Nanobody mutations against the FZ domain of human secreted frizzled-related protein 3

Target, the FZ domain of human secreted frizzled-related protein 3: AACEPVRIPLCKSLPWNMTKMPNHLHHSTQANAILAIEQFEGLLGTHCSPDLLFFLCAMYAPICTIDFQHEPIKPCKSVCERARQGCEPILIKYRHSWPENLACEELPVYDRGVCISP

Starting nanobody (numbered sequentially along the chain): QVQLQESGGGLVQPGGSLRLSCAASGFTLEDYASSWVRQAPGEGREWVSSISAESGSTYYDDSVKGRFTIARDNVKNTLYLLMDSLKSDDTAVYYCTTAIKVRGTNHYRFVWGQGTQVTVSS

Co-folded model of the target and the binder:
Amino acid sequence: AACEPVRIPLCKSLPWNMTKMPNHLHHSTQANAILAIEQFEGLLGTHCSPDLLFFLCAMYAPICTIDFQHEPIKPCKSVCERARQGCEPILIKYRHSWPENLACEELPVYDRGVCISP
Amino acid sequence: QVQLQESGGGLVQPGGSLRLSCAASGFTLEDYASSWVRQAPGEGREWVSSISAESGSTYYDDSVKGRFTIARDNVKNTLYLLMDSLKSDDTAVYYCTTAIKVRGTNHYRFVWGQGTQVTVSS
């Protein structure tokens, strides 16, 4: 698939504008990614972690470079861990849990795999 | 030392033009995609424009398309933003940023300049 412009409004503040589907959540279209990421609008509004928006946008609308058709780069495990550390307590307070499909355990660390951080 | 430094901002009347520069040191701009991002007072950051590594494909936010031009001078290792037909809504601090590979690792991180102020007012 070719790179396409990022259409997720929440991700407009990030420094990249091109993405590629499927994303790291396996959405085949950006329309589906938009619907899925919208469920986090409330959590983002709590400002529970400065890393949450970057993490979500890196997972739902990963950076796509036009010069290459590489597997999209994943956020570093540490970014996920910081976001989870700040935000998981808020989720638990409202009887939710950190989503399984956003688990940090499978994400790369910088010394063993390619990853990106803010 | 990896560094980005913006310059060229200033005060301009509506309809005016400016050229912003972003000088890179410690790495080669051509090897990476680079972006301009702006932040108005009291607002979040907003992506403005990007240029891809090597091929130099360019991308613009709809609000600036047709008015702004991003360019990269590989000899001077400098990124530019040529801004024409400036509007009051363009008032912001403009930052350049590049995701670069940390030496000796497979880790990419964003490097940001300190920003340059653009003010459009009558």

All structures and binding outcomes described here were predicted by computation, and none was measured in an assay.

Candidate 1 mutated the starting nanobody's alanine 53 to tyrosine, asparagine 106 to leucine and phenylalanine 110 to valine. Predicted affinity decreased sharply. No reliable binding geometry emerged, so new contacts could not be assessed. Phe110, in the binder's CDR3 loop, had rested against target Pro15, Trp16, Phe54, Ile116 and Pro118, a hydrophobic patch that valine was probably too small to cover.

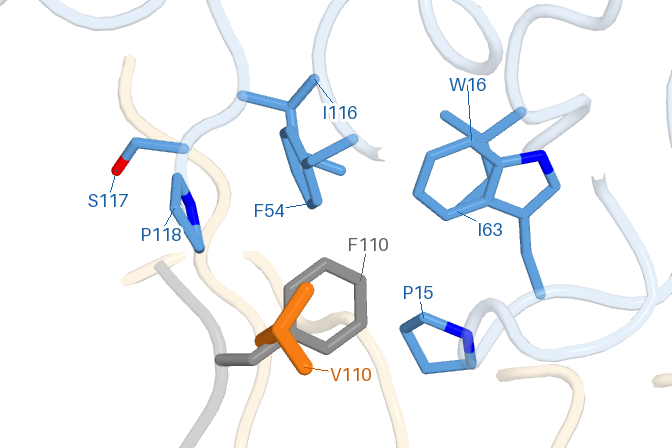
Phenylalanine 110 to valine (old side chain gray, new orange), with target residues including Pro15, Trp16 and Phe54 in blue. Throughout, dashed lines are the polar contacts of just the one model drawn; only those that persist from model to model count as bonds in the text.

Candidate 2 changed asparagine 106 to threonine, histidine 107 to valine and tyrosine 108 to isoleucine, and underperformed the starting design in silico. CDR3 kept its backbone hydrogen bonds to the target strand at Cys115 and Ser117. However, Val107 lost histidine's hydrogen bond to target Ser117, and Ile108 no longer reached target Ile73, suggesting that side chains mattered alongside the backbone pairing.

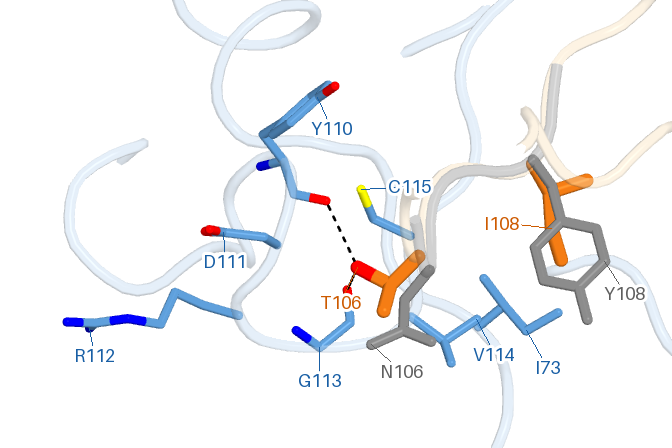
Asparagine 106 to threonine and tyrosine 108 to isoleucine, near target Ile73, Gly113 and Val114.

Candidate 3, alanine 33 to isoleucine with arginine 109 to lysine, left predicted affinity essentially unchanged and was not kept. Ile33 gained contact with target Ile63 and Thr65, possibly offset by binder Ser50 and Tyr59 releasing target Asn17. Lys109 stayed peripheral.

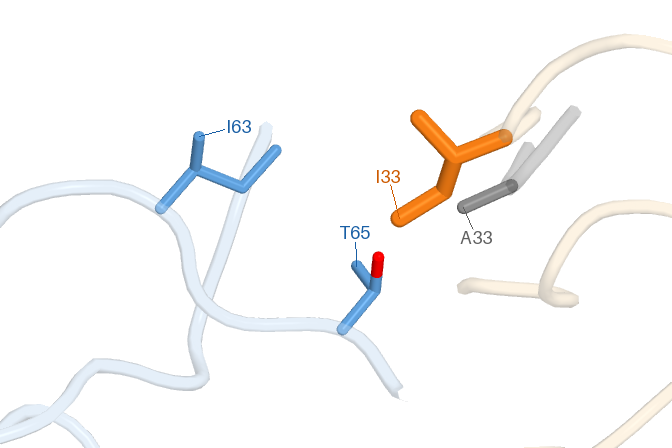
Alanine 33 to isoleucine, beside target Ile63 and Thr65.

Candidate 4 combined serine 52 to aspartate, tyrosine 59 to leucine and arginine 109 to histidine. It probably underperformed in silico. Asp52 hydrogen-bonded to the backbone of target Ile66 but brought a like charge close to target Asp67. Leu59 kept only one of tyrosine's two target partners, Met18, and lost Asn17.

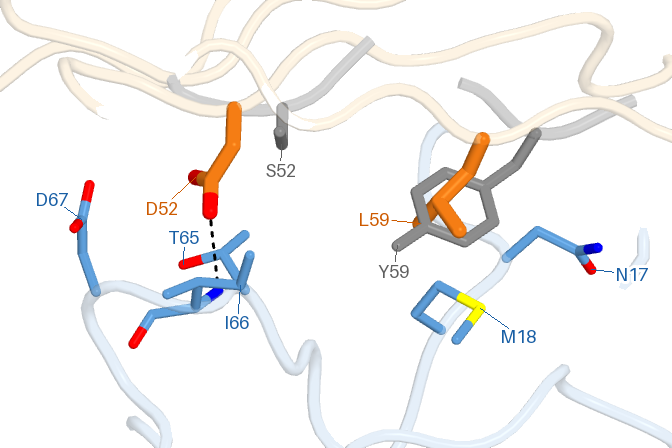
Tyrosine 59 to leucine and serine 52 to aspartate, near target Asn17, Met18 and Asp67.

Candidate 5, carrying alanine 53 to lysine, tyrosine 108 to phenylalanine and phenylalanine 110 to methionine, was predicted to impair binding severely. The complex could not be modelled with confidence. Flexible methionine may have been a poor substitute for a rigid ring on the hydrophobic patch, although either accompanying mutation could have contributed.

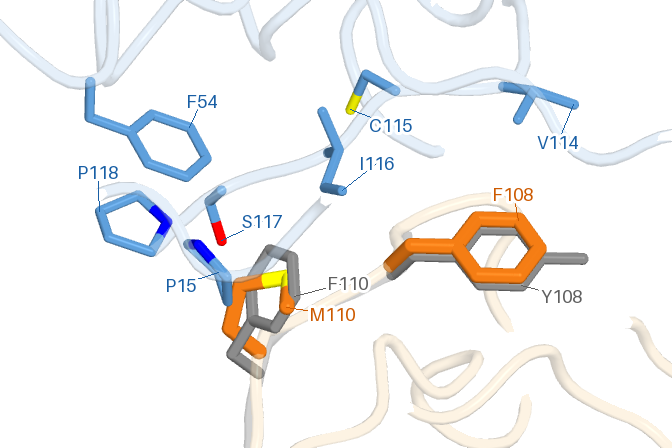
Phenylalanine 110 to methionine and tyrosine 108 to phenylalanine, near target Pro15, Phe54 and Ile116.

Candidate 6 changed serine 52 to lysine, tyrosine 59 to serine and threonine 97 to leucine. Predicted affinity fell steeply. Lys52 found no stable partner, and the small Ser59 only grazed target Met18. Leu97 met target Pro15 while binder Ser35 and Val37 lost their hold on it, perhaps through crowding.

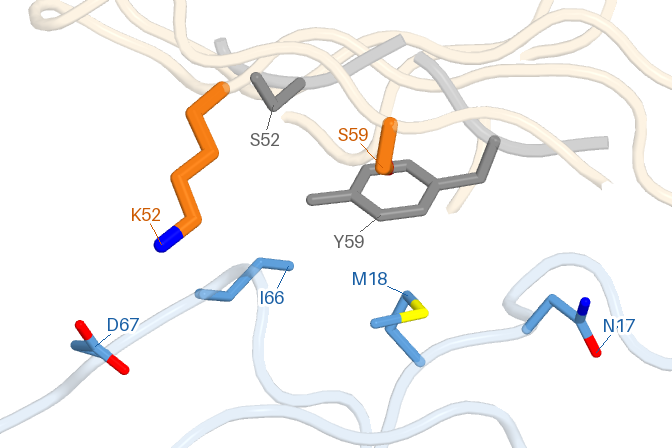
Tyrosine 59 to serine and serine 52 to lysine, near target Asn17, Met18 and Asp67.

Candidate 7, with tyrosine 59 to glutamine, tyrosine 108 to leucine and phenylalanine 110 to tryptophan, greatly underperformed in silico. Trp110 covered the hydrophobic patch and also reached target Ile63, but Leu108 lost target Ile73 and Val114, and Gln59 lost target Asn17. Those losses or tryptophan's bulk could have been responsible. The starting design remained the current lead.

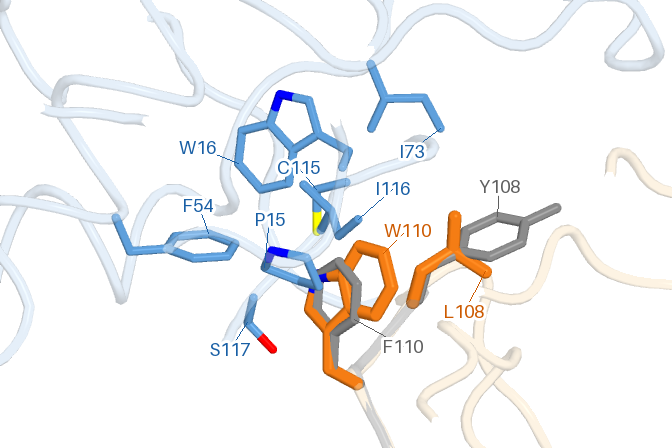
Phenylalanine 110 to tryptophan and tyrosine 108 to leucine, near target Trp16, Phe54 and Ile73.

Candidate 8 combined serine 52 to glutamate, histidine 107 to tyrosine and arginine 109 to lysine. Predicted affinity increased, and it became the current lead. Like histidine, Tyr107 lay against target Cys76 and Tyr110 and hydrogen-bonded to target Ser117. Glu52 and Lys109 were marginal, while binder Thr97 gained contact with target Pro15. These small differences did not clearly explain the gain.

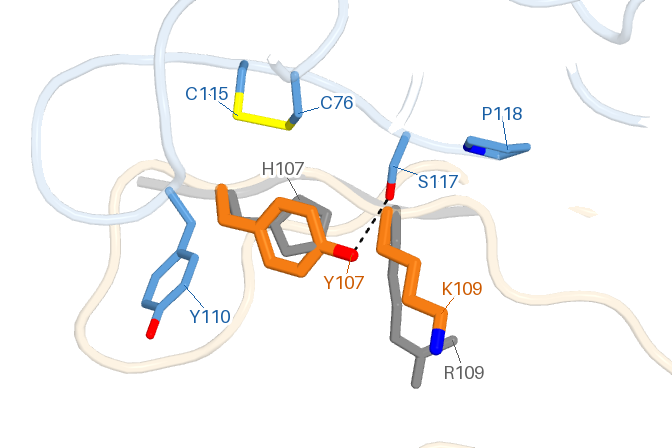
Histidine 107 to tyrosine and arginine 109 to lysine, near target Cys76, Tyr110 and Ser117.

Candidate 9 added tyrosine 32 to isoleucine and glutamate 54 to arginine, and underperformed the current lead in silico. Ile32 merely brushed target Asp67, and Arg54 made no lasting contact. Binder Trp47 and Thr97 both lost their packing against target Pro15, a possible indirect cost.

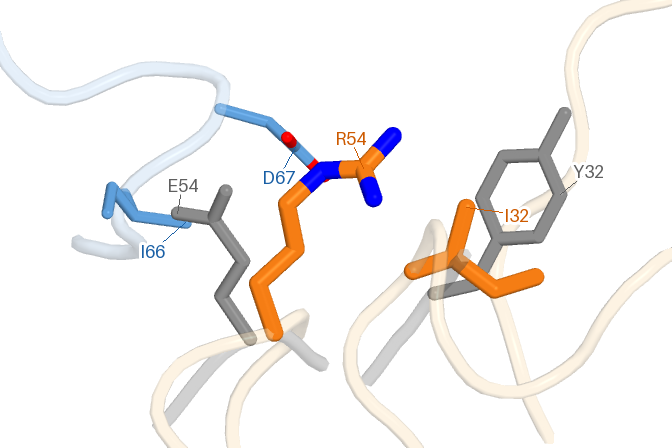
Tyrosine 32 to isoleucine and glutamate 54 to arginine, near target Ile66 and Asp67.

Candidate 10 paired glutamate 54 to arginine with alanine 99 to leucine. Predicted affinity held level, and the current lead stood. Leu99 reached target Ile116, which alanine had scarcely touched, while Arg54 again lacked a partner. Lost contacts with target Pro15 and Val114 may have cancelled the hydrophobic gain.

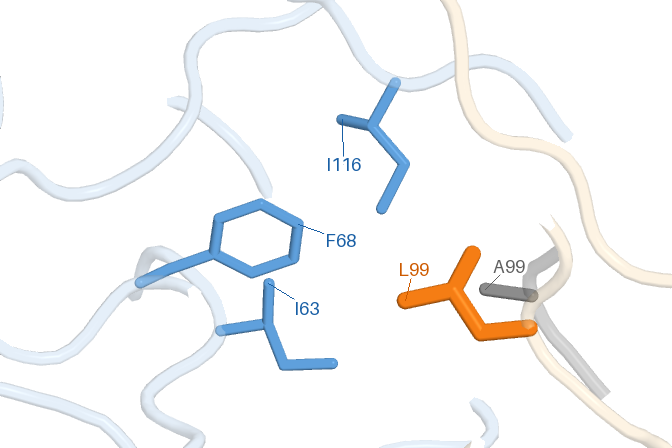
Alanine 99 to leucine, beside target Ile63, Phe68 and Ile116.

Candidate 11 introduced alanine 33 to glutamate and reverted tyrosine 107 to histidine and lysine 109 to arginine. The set was predicted to impair binding. Both reverted positions kept their partners, but Glu33 only skimmed target Asn17 and Thr65, and binder Tyr59 lost target Asn17 and Met18, which may have contributed.

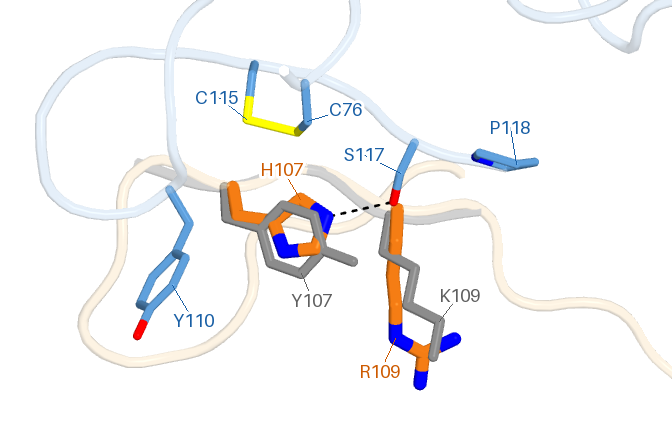
Tyrosine 107 to histidine and lysine 109 to arginine, near target Cys76, Tyr110 and Ser117.

In candidate 12, glutamate 52 to arginine with tyrosine 107 to histidine decreased predicted affinity. Arg52 formed a salt bridge with target Asp67 and a hydrogen bond to the backbone of target Cys64, yet binder Trp47 lost target Lys12 and Pro15. His107 retained tyrosine's contacts. An attractive local charge pair apparently did not offset the other changes.

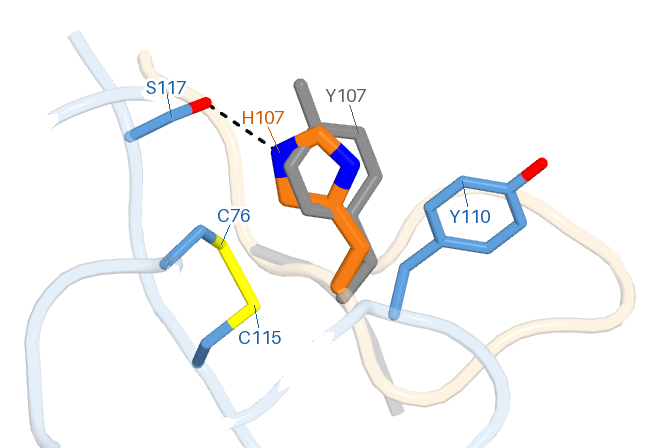
Tyrosine 107 to histidine, beside target Cys76, Tyr110 and Ser117.

Candidate 13 changed glutamate 30 to aspartate, tyrosine 32 to isoleucine and alanine 99 to leucine. It outperformed the current lead in silico and replaced it. Leu99 again met target Ile116, and binder Glu52 settled against target Thr65, whereas Asp30 and Ile32 made little or no contact. Added packing was a plausible cause, although Leu99 had brought no net gain in candidate 10.

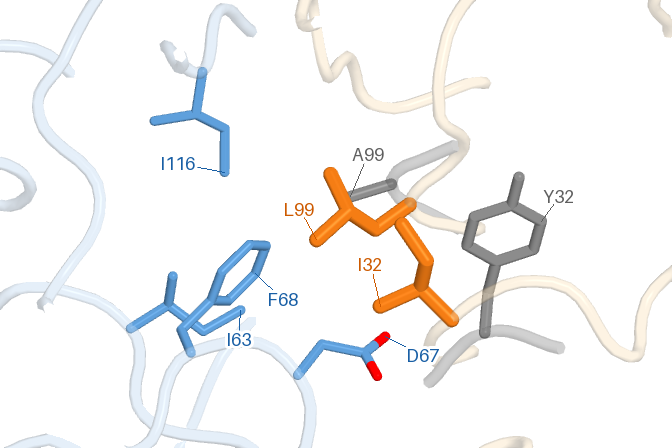
Alanine 99 to leucine and tyrosine 32 to isoleucine, near target Asp67, Phe68 and Ile116.

Candidate 14 carried isoleucine 32 to serine, glutamate 52 to isoleucine and tyrosine 59 to leucine. Predicted affinity decreased greatly. Leu59 preserved tyrosine's partners, but position 52 lost target Thr65, and binder Phe110 lost a backbone hydrogen bond to target Ser117. The contacts only partly accounted for so large a drop.

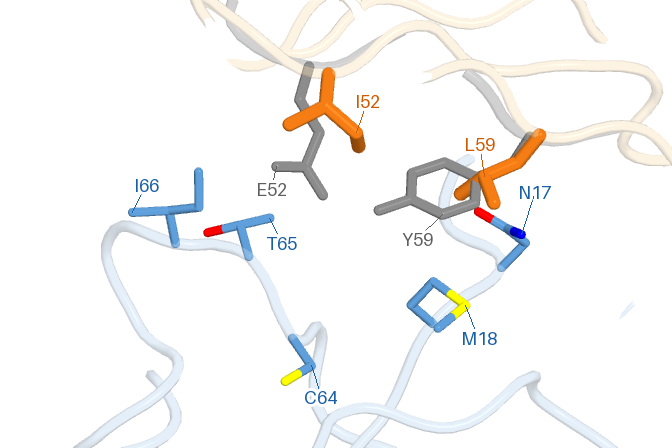
Tyrosine 59 to leucine and glutamate 52 to isoleucine, near target Asn17, Met18 and Thr65.

Candidate 15, combining tyrosine 59 to serine, lysine 109 to valine and phenylalanine 110 to leucine, underperformed by a wide margin in silico. Of the target's hydrophobic patch, Leu110 retained only Pro15, and its backbone bond to target Ser117 disappeared, a likely source of the decline. Ser59 traded packing for a hydrogen bond to target Asn17, and Val109 remained peripheral.

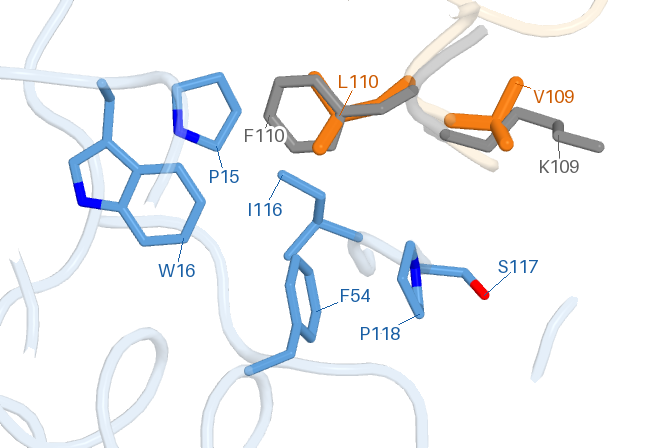
Phenylalanine 110 to leucine and lysine 109 to valine, near target Pro15, Trp16 and Pro118.

Candidate 16 changed alanine 33 to methionine and glutamate 54 to arginine. It was predicted to improve binding slightly and became the current lead. The long, nonpolar Met33 reached target Trp16 and Ile63, and binder Ile32 now leaned on target Asp67 and Phe68. Arg54 formed a salt bridge with target Asp67 that was absent in candidates 9 and 10, suggesting that it depended on the surrounding residues.

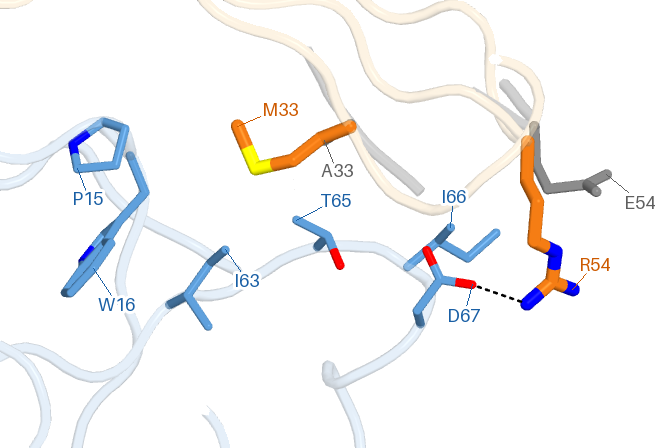
Alanine 33 to methionine and glutamate 54 to arginine, near target Trp16, Ile63 and Asp67.

Candidate 17, with isoleucine 32 to tyrosine, arginine 54 to lysine and tyrosine 107 to histidine, roughly matched the current lead in silico and was not adopted. Tyr32 and Lys54 made no stable target contacts, and binder Met33 lost its packing. In possible compensation, His107 reached target Tyr110 and binder Asp61 formed a salt bridge with target Lys12.

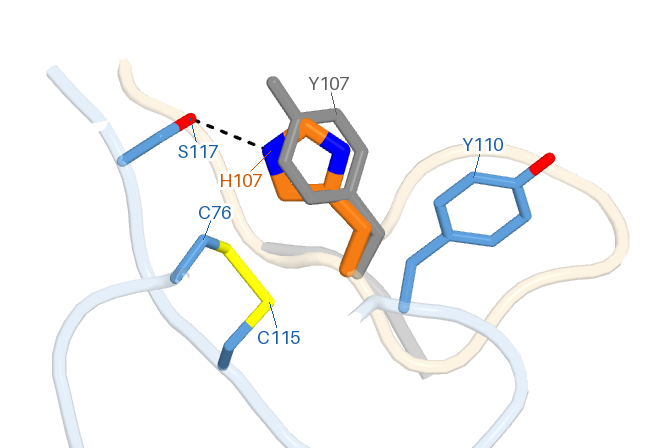
Tyrosine 107 to histidine, with target Cys76, Tyr110 and Ser117.

Candidate 16 was the best design overall, with predicted affinity far above the start and a confidently modelled interface. It had acquired Asp30, Ile32, Met33, Glu52, Arg54, Leu99, Tyr107 and Lys109.

Its sequence: QVQLQESGGGLVQPGGSLRLSCAASGFTLDDIMSSWVRQAPGEGREWVSSIEARSGSTYYDDSVKGRFTIARDNVKNTLYLLMDSLKSDDTAVYYCTTLIKVRGTNYYKFVWGQGTQVTVSS

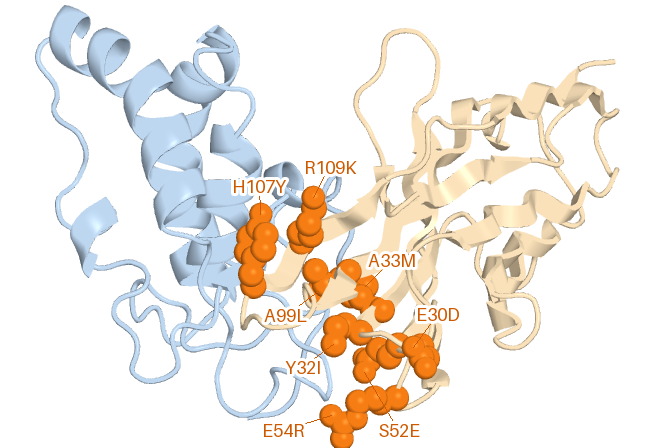
The final complex, with the target pale blue, the binder pale orange and side chains differing from the start as orange spheres.

Mutations were always tested in groups, so individual preferences remained inferences. The predictions favored a CDR3 whose backbone paired with target Cys115 and Ser117, with aromatic Phe110 covering the hydrophobic patch and Tyr108 against target Ile73, Val114 and Ile116. They also favored keeping binder Ser35, Val37, Trp47 and Trp112 around target Pro15, and Tyr59 against target Asn17 and Met18. Predicted gains accompanied nonpolar side chains at binder positions 32, 33 and 99, glutamate at 52, arginine at 54 when it reached target Asp67, and tyrosine at 107, although histidine was tolerated there in one combination. The predictions disfavored every candidate that replaced binder Tyr59, Tyr108 or Phe110, even with another aromatic residue, and generally disfavored new contacts gained at the expense of those with target Lys12 and Pro15.